# Reading a nanobody interface, edit by edit

The target is the bacterial dihydrolipoyllysine-residue acetyltransferase component of the pyruvate dehydrogenase complex, or possibly one domain of it.

Target sequence: MMVTVKLPKLGELAEMAVLLEWRCAPGDVVVEGQALAEMETDKVTTDLPSPVAGKVVELLAGIDDEMTVGDPLLRIDTA

Starting nanobody (the binder): QVQLVESGGGLVQAGGSLRLSCAASGSISSFYTLGWYRQAPGKERELVAAINFIGITEYADSVKGRFTISRDNAKNTVYLQMNSLKPEDTAVYYCNFEGWAGESDSDPSDDYWGKGTPVTVSS

Co-folded model of the target and the binder:
């Protein structure tokens, strides 16, 4: 029940994003829809929502990383 | 095992409307990108509309303003509301569930397709 969350498309034309800030840490319990990270896409900032409920196990990207849709962001152990 | 079942297709006159539905059997989370594709005879399958797990939608230029994709996560169902239909919309419509998260970094079983529902738009 371990899942790797990958960067989704965060805007209609946005194929990449920059990770600005994590809003969670390993060990945190999150719910579906909970903000996990602040991302910047093409002059707009938005929060990355969790696709699942579970426990954050590992962060796979660093602050200021340029990322492409599909790149791994974090791992969540789902209940 | 996940199975996708489309419904709502059929014959309609130009200018009319149809609502396609696609329901997933089995346990599937809300983290899939849900989509509709279509294939007319002699043509390649093309994207019509998609909606990802955070609600970002994408539409083919030929359907923008006429078609609306939506999802009901409680029912594991994706919908396509097709308004102002044209004869060129005639095709077999397929639903697709594509995973954004999965076990490890790759999971070739994360991409599901329905069997298709035919839509015919007569003039």
């Amino acid at each position: 029940m371990m899942v790797t969350v990958k960067l989704p498309k965060l805007g209609e034309l946005a194929e990449m994003a920059v990770l600005l800030e994590w809003r969670c840490a390993p060990g945190d319990v999150v719910v579906e829809g909970q903000a996990l990270a602040e991302m910047e896409t093409d002059k707009v900032t938005t929060d990355l929502p969790s696709p699942v409920a579970g426990k954050v196990v590992e962060l796979l990207a660093g602050i200021d990383d340029e990322m492409t849709v599909g790149d791994p962001l974090l791992r969540i152990d789902t209940a | 095992q996940v199975q996708l079942v489309e419904s709502g297709g059929g014959l309609v006159q130009a200018g009319g409307s149809l609502r396609l539905s696609c329901a997933a059997s089995g346990s599937i989370s809300s983290f899939y990108t849900l989509g509709w594709y279509r294939q007319a005879p002699g043509k390649e399958r093309e994207l019509v509309a998609a909606i990802n797990f955070i609600g970002i939608t994408e539409y083919a230029d030929s359907v923008k303003g006429r078609f609306t994709i939506s999802r009901d996560n409680a029912k594991n169902t994706v919908y396509l509301q097709m308004n102002s239909l044209k004869p060129e919309d005639t095709a077999v419509y397929y639903c697709n569930f594509e995973g954004w998260a999965g076990e490890s970094d790759s999971d070739p079983s994360d991409d599901y397709w329905g069997k298709g529902t035919p839509v015919t738009v007569s003039s």

Every structure and binding effect described here was calculated, not measured at the bench, and whether any design really binds is unknown. Residues are numbered sequentially along each chain as shown.

## F53→G and S104→T

The first design edits two binder loops. In CDR2, F53→G removes an aromatic side chain entirely; in CDR3, S104→T adds one methyl group and keeps the hydroxyl. The parent here is the starting nanobody, whose placement on the target is too uncertain to assign contacts to either residue.

The pair is predicted to destabilize the complex, so the parent stays. The edited design has no reliable placement either, so contacts cannot explain the loss. Glycine does give up all of phenylalanine's hydrophobic surface, which may matter.

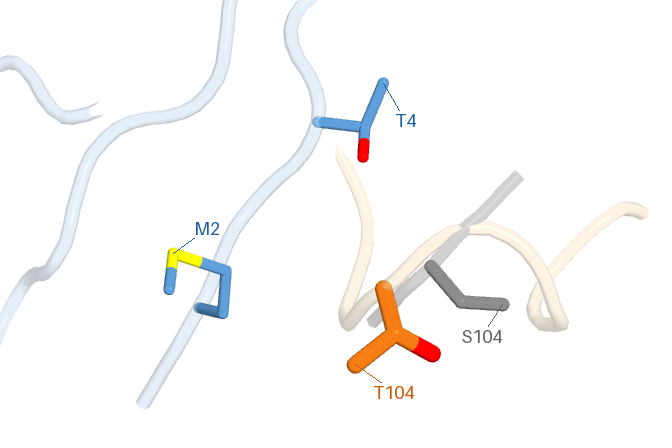
Close-up of the binder edit S104→T near target residues M2 and T4, with the old side chain in gray, the new one in orange and the target in blue. Here and below, any dashes link polar atoms that lie close in one sampled model; the text goes by what most predictions agree on, which may be fewer bonds.

## N52→V, I56→R and D105→V

Still working from the starting nanobody, this design edits CDR2 twice and CDR3 once. N52→V swaps a polar side chain for a hydrophobic one, I56→R does the reverse and adds positive charge, and D105→V removes a negative charge. The parent's contacts remain unassigned.

Together the edits are computed to be unfavorable, and the parent is kept. With no dependable placement before or after, the contacts give no reason, and the loss cannot be pinned on one edit.

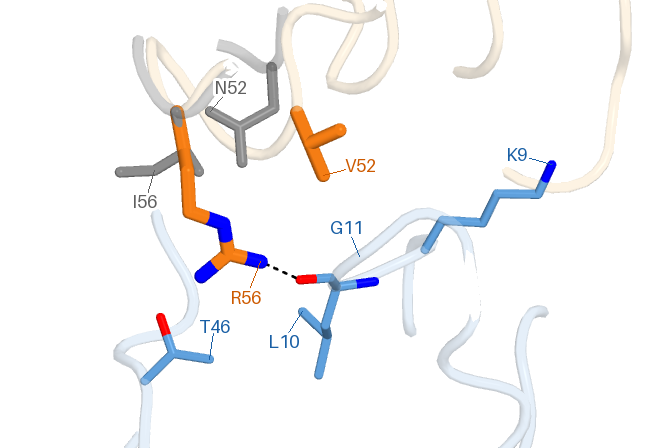
Close-up of the binder edits I56→R and N52→V near target residues K9, L10, G11 and T46, with the old binder laid onto the new pose.

## I56→S, W100→Y and P108→E

The starting nanobody is edited at three positions. I56→S puts a small polar residue in CDR2. In CDR3, W100→Y trades one aromatic for a smaller one with a hydroxyl, and P108→E introduces a negative charge. What the old residues touched is again unknown.

This design is predicted to bind more tightly and becomes the parent. It also has contacts that can be read. Binder Y100 nestles among target V5, P8, L48 and P51, its side chain hydrogen-bonds to the backbone of P49, and its backbone pairs with that of K6. S56 sits against G11, while E108 only grazes K6. Tyrosine probably suits this spot because it offers both an aromatic face and a polar group, though the three edits arrived together.

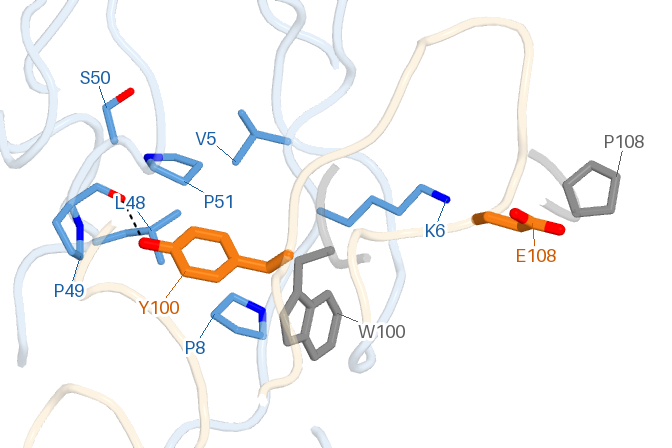
Close-up of the binder edits W100→Y and P108→E near target residues V5, K6, P8, L48, P49, S50 and P51.

## E58→D, Y100→W, G102→T and E103→D

Four edits now go into the new parent. E58, in CDR2, has no steady contact. Y100 holds the central position just described. G102 pairs backbone to backbone with target T4, and E103 lies against M1.

The combination is predicted to impair binding, so the parent is unchanged. W100 keeps the hydrophobic contacts and adds one with K6, but the side-chain hydrogen bond to P49's backbone disappears. T102 and D103 preserve the old contacts, and D58 gains one with L13. Elsewhere, binder F31 loses G33 and P49, and A101 loses V5. The missing tyrosine hydroxyl is a plausible contributor, not a proven one.

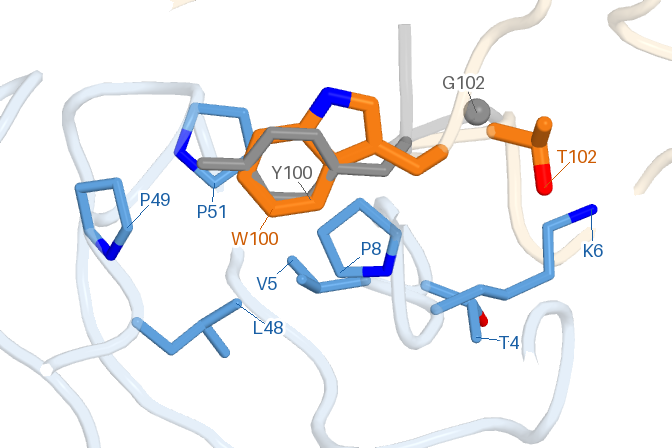
Close-up of the binder edits Y100→W and G102→T near target residues T4, V5, K6, P8, L48, P49 and P51.

## S29→R, I54→V and D107→Y

One edit falls in each CDR. In the parent, S29 lightly touches target E32 and P51, I54 rests against L10, and D107 makes a hydrogen bond from its backbone to K6. The edits bring a positive charge, a slightly smaller hydrophobic residue and a large aromatic one.

A large predicted loss follows, and the parent stands. The placement is no longer dependable, so no new contacts can be listed. Arginine might have been expected to like acidic E32, but that attraction evidently does not rescue this combination. The contacts do not say which edit is at fault.

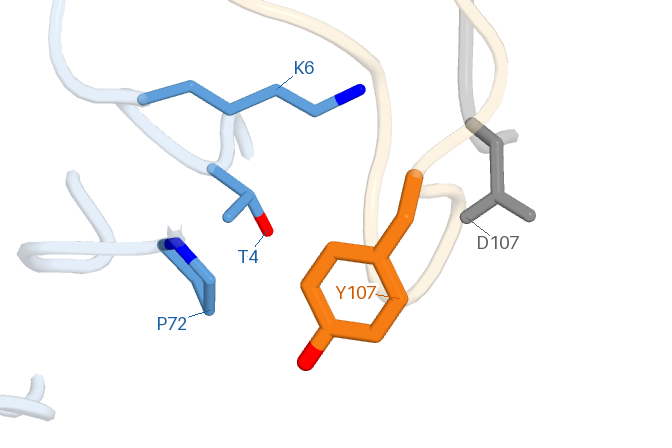
Close-up of the binder edit D107→Y near target residues T4, K6 and P72.

## F53→N, Y59→N, D107→R and E108→D

F53 in the parent lies against target P8 and P49. Y59 has no steady contact, D107 uses its backbone to hydrogen-bond with K6, and E108 skims K6. The edits replace two aromatics with asparagine, reverse the charge at 107 and shorten the acid at 108.

This design is predicted to bind far more weakly, and the parent remains. No trustworthy contacts survive. Small, polar asparagine probably cannot replace phenylalanine's hydrophobic surface beside two prolines, although the other edits may share the blame.

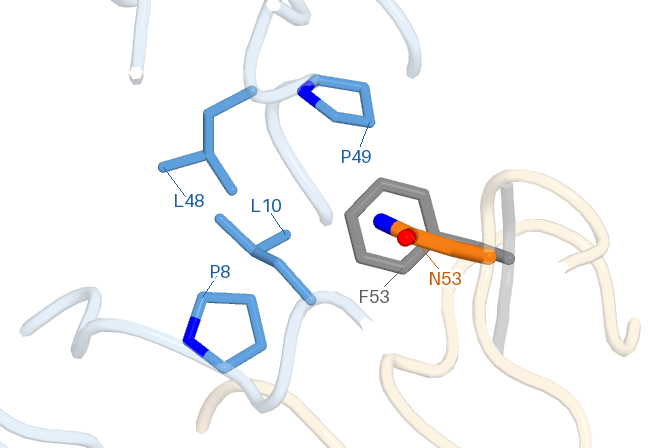
Close-up of the binder edit F53→N near target residues P8, L10, L48 and P49, with the variant laid onto the earlier design's pose.

## S30→N, T57→N, E58→K and E103→V

Here the parent's S30 and T57 make only slight contact, with target E32 and E12 respectively. E58 has no steady partner, and E103 sits against M1. Two edits enlarge or alter small polar residues, one reverses a charge, and one turns an acid into a hydrophobic residue.

The set is computed to be strongly unfavorable, so nothing carries forward. The placement is lost, leaving no contacts to compare. One possible factor is K58, which would bring positive charge toward the region of target K9, where like charges repel.

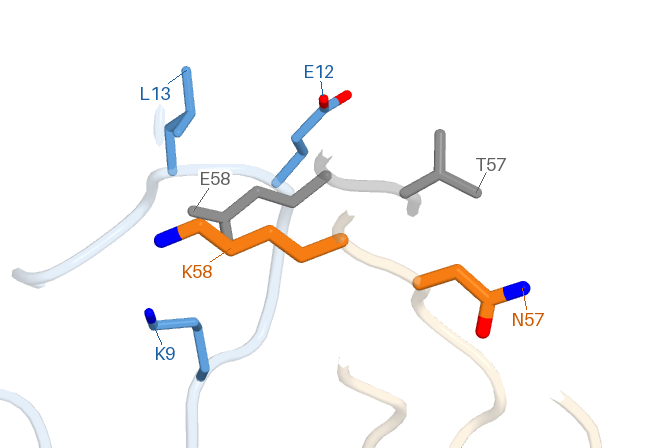
Close-up of the binder edits E58→K and T57→N near target residues K9, E12 and L13.

## N52→F and S106→P

N52 lightly touches target K9, L10 and G11 in the parent, while S106 has no steady contact. The edits put a bulky aromatic at 52 and a proline at 106.

The result is a large predicted loss, and the parent is retained. Again there is no dependable placement. Phenylalanine is both larger than asparagine and unable to hydrogen-bond through its side chain, so it may suit this spot poorly. Proline at 106 could also contribute.

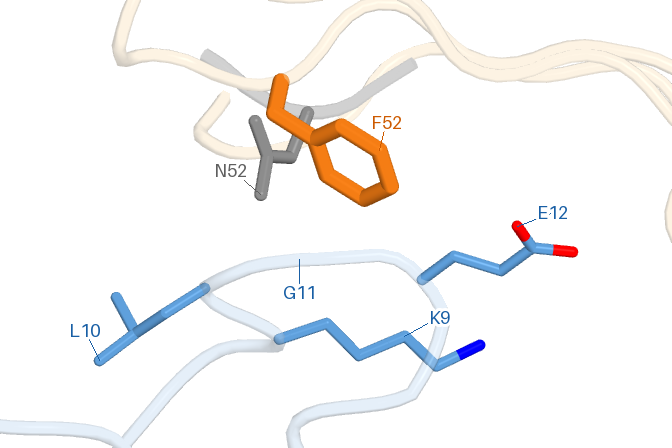
Close-up of the binder edit N52→F near target residues K9, L10, G11 and E12.

## G102→S, E103→P, D107→P and E108→G

All four edits are in CDR3. In the parent, G102 pairs with target T4 through its backbone, E103 lies against M1, D107's backbone hydrogen-bonds to K6, and E108 brushes K6. The edits remove three acidic side chains and introduce two prolines.

The group is predicted to stabilize the complex, and this design becomes the parent. S102 keeps the backbone pairing with T4, P103 still covers M1, and G108 still grazes K6. P107 has no steady contact, so one hydrogen bond is gone. The listed contacts therefore do not explain the gain; they show only that most of the loop's hold is preserved.

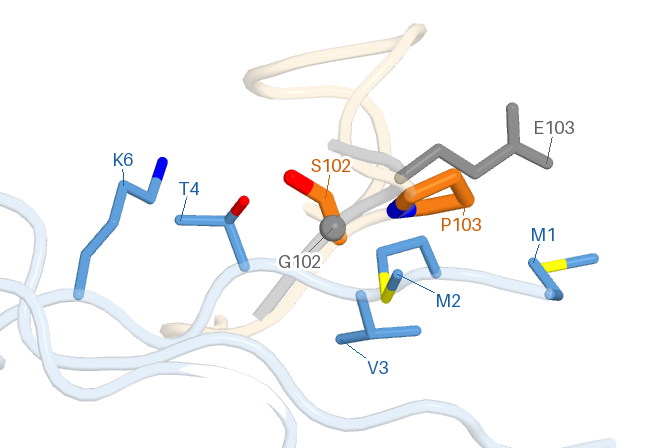
Close-up of the binder edits G102→S and E103→P near target residues M1, M2, V3, T4 and K6.

## I54→L and D111→T

In the updated parent, I54 makes light contact with target L10 and T46, and D111 has no steady contact. I54→L rearranges a hydrophobic side chain without changing its size much; D111→T replaces a charge with a neutral polar group.

The pair is predicted to improve binding and is carried forward as the new parent. L54 still touches T46 lightly, with G11 in place of L10, and T111 remains without a steady partner. So small a change in contacts does not account for the gain.

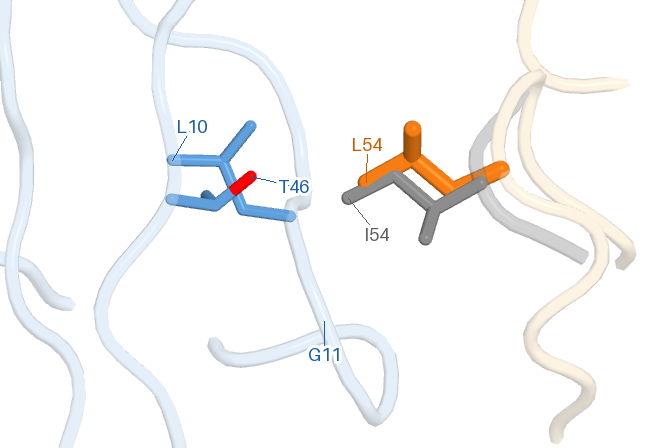
Close-up of the binder edit I54→L near target residues L10, G11 and T46.

## S56→W, P103→V and S104→F

The parent's S56 sits against target G11 and E12, and its side chain hydrogen-bonds to E12's backbone. P103 covers M1. S104 pairs with M2 through its backbone, lies against M2, and uses its side chain to hydrogen-bond with M2 and T4. Each edit brings in a more hydrophobic or larger side chain.

This design is predicted to bind more weakly, and the parent is kept. W56 retains only G11, V103 keeps M1, and F104 keeps M2 but none of the side-chain hydrogen bonds. Binder D110 gains a salt bridge with K6, while N52 loses its bond to L10's backbone, and both N52 and E58 lose contact with L13. Phenylalanine has no polar group to replace serine's hydroxyl, a likely part of the loss.

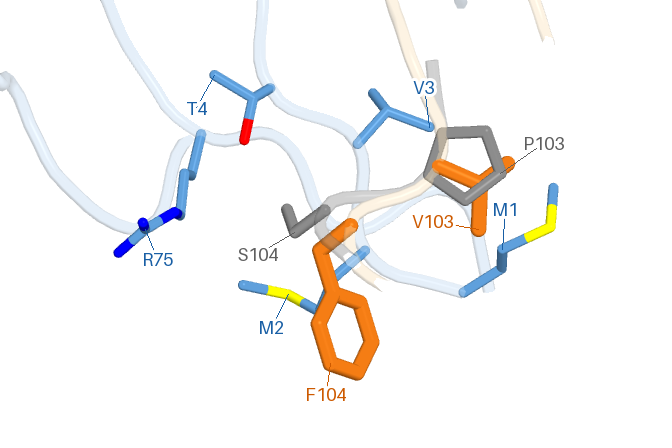
Close-up of the binder edits S104→F and P103→V near target residues M1, M2, V3, T4 and R75.

## S29→H and A101→Y

S29 lightly touches target E32 in the parent, and A101 rests against V5 and P51. Both edits replace a small side chain with a larger ring-bearing one.

The predicted loss is large, and the parent holds its place. Yet H29 still touches E32 and adds P51, Y101 keeps both old contacts and adds V52, and the unchanged S102 gains a hydrogen bond to K6. Only F31's contact with E32 is lost. The contacts do not explain so large a drop; crowding by the much bigger tyrosine is one possibility.

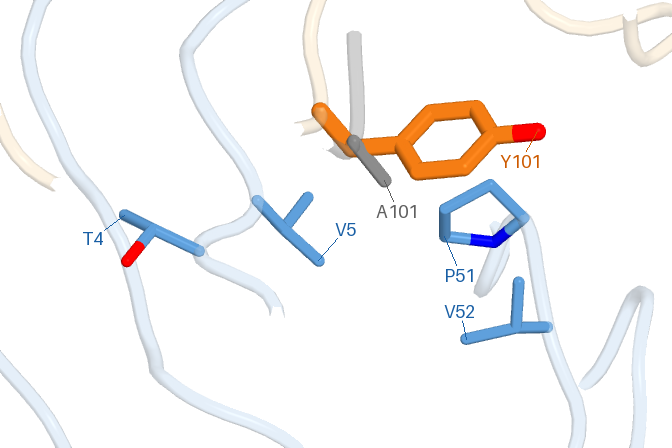
Close-up of the binder edit A101→Y near target residues T4, V5, P51 and V52.

## E58→R and S104→H

In the parent, E58 forms a salt bridge with target K9 and lies against L13. S104 has the M2 and T4 hydrogen bonds described above. One edit reverses a charge; the other installs a larger polar ring.

Together they are predicted to destabilize the complex, leaving the parent in place. R58 now sits near K9 with the same positive charge, and H104 only skims M2, T4 and R75. N52 also loses L13. Replacing attraction with repulsion at K9 probably hurts, alongside the lost bonds at 104.

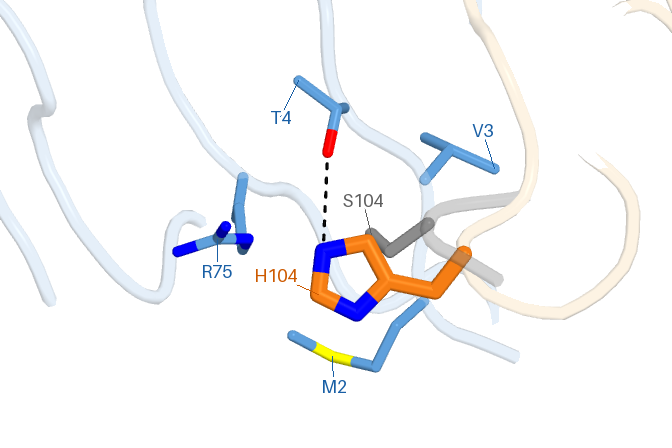
Close-up of the binder edit S104→H near target residues M2, V3, T4 and R75.

## S29→R, A50→F and S56→D

The parent's S29 and A50 make slight contact with target E32 and L13. S56 sits against G11 and E12 and hydrogen-bonds to E12's backbone. The edits add a positive charge, a large aromatic and a negative charge.

The trio is computed to be unfavorable, and the parent remains. R29 lies against V52, not E32, and F50 against K9. D56 keeps G11 but loses E12, while N52 loses L13 and its bond to L10's backbone. Negative aspartate may be repelled by negative E12.

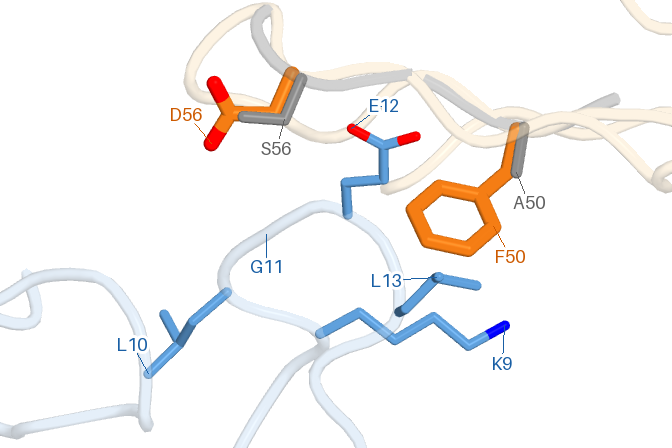
Close-up of the binder edits S56→D and A50→F near target residues K9, L10, G11, E12 and L13.

## F31→Y, T33→I and A101→Y

F31 in the parent lies against target E32, G33, P49 and P51. T33 skims K9, and A101 rests against V5 and P51. The edits add a hydroxyl at 31, a hydrophobic side chain at 33 and a bulky aromatic at 101.

This design is predicted to impair binding, so the parent stays. Y31 keeps every contact of F31, I33 adds a light touch on P8, and Y101 adds V3 and V52. More contact has not brought a predicted gain, and the contacts do not show why.

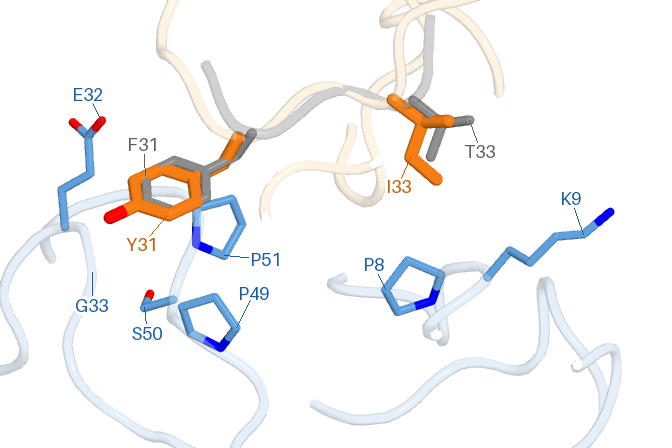
Close-up of the binder edits F31→Y and T33→I near target residues P8, K9, E32, G33, P49, S50 and P51.

## F31→I, F53→T and S104→V

Three well-placed residues of the parent are edited: F31, against target E32, G33, P49 and P51; F53, against P8 and P49; and S104, hydrogen-bonded to M2 and T4. Both aromatics go, and so does a hydroxyl.

The outcome is a large predicted loss, and the parent is not replaced. I31 has no steady contact, T53 only grazes P49, and V104 keeps its backbone pairing and M2, adds V3, but loses the side-chain hydrogen bonds. Y32 gains P8 and L10, while N52 loses its bond to K9's backbone. The smaller, non-aromatic side chains at 31 and 53 probably cover the target less well.

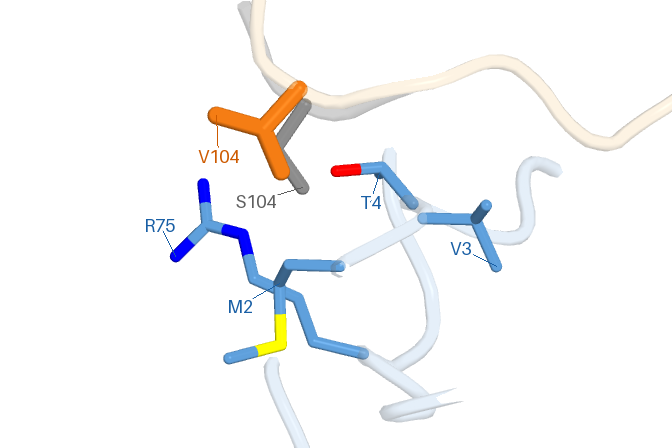
Close-up of the binder edit S104→V near target residues M2, V3, T4 and R75.

## The best design

The best design is the one that introduced I54→L and D111→T on top of the earlier accepted edits. It is predicted to bind far more tightly than the starting nanobody, with moderate confidence in its modelled interface.

Final nanobody: QVQLVESGGGLVQAGGSLRLSCAASGSISSFYTLGWYRQAPGKERELVAAINFLGSTEYADSVKGRFTISRDNAKNTVYLQMNSLKPEDTAVYYCNFEGYASPSDSPGSDTYWGKGTPVTVSS

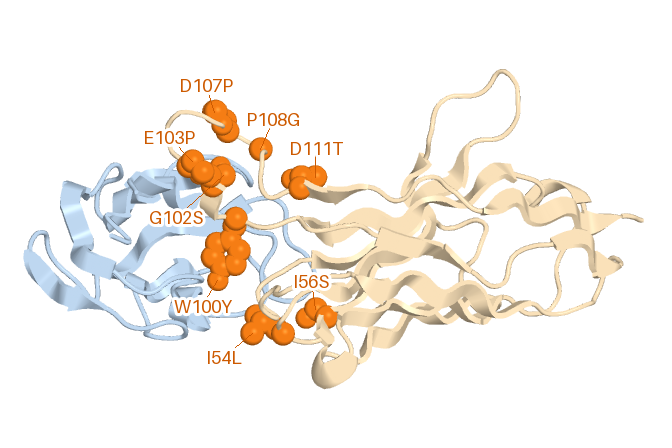
The whole final complex, with the target in pale blue, the binder in pale orange and the side chains that differ from the start as orange spheres.

## What this target wants from a binder

Every design combined at least two edits, so these lessons describe what the predictions favor, not proven single-residue effects.

The predictions favor aromatic side chains over the target's proline-rich surface. Binder F53 covers P8 and P49, and glycine, asparagine and threonine there all came with predicted losses. F31 covers E32, G33, P49 and P51; isoleucine loses those contacts, while tyrosine keeps them but came in a weaker-predicted design. At 100, tyrosine is favored over tryptophan, perhaps because it adds a hydrogen bond to P49's backbone.

Small polar residues are favored where the binder meets target backbone. N52 reaches K9 and L10, S56 reaches E12, and S104 reaches M2 and T4. Hydrophobic replacements at 52 and 104 accompanied losses, as did threonine and histidine at 104, and arginine, tryptophan and aspartate at 56. At 58, glutamate suits positively charged K9; lysine and arginine are best avoided, and even aspartate came with a loss.

Position 101 appears to want a small residue: alanine is kept, and both designs with tyrosine were predicted to be weaker despite extra contacts. At 102, the backbone pairing with T4 persists with glycine, serine or threonine. Proline at 103 and 107 and leucine at 54 belong to improved designs, but the contacts do not explain their benefit. The broader caution is that added bulk or added contacts alone do not earn a better prediction here.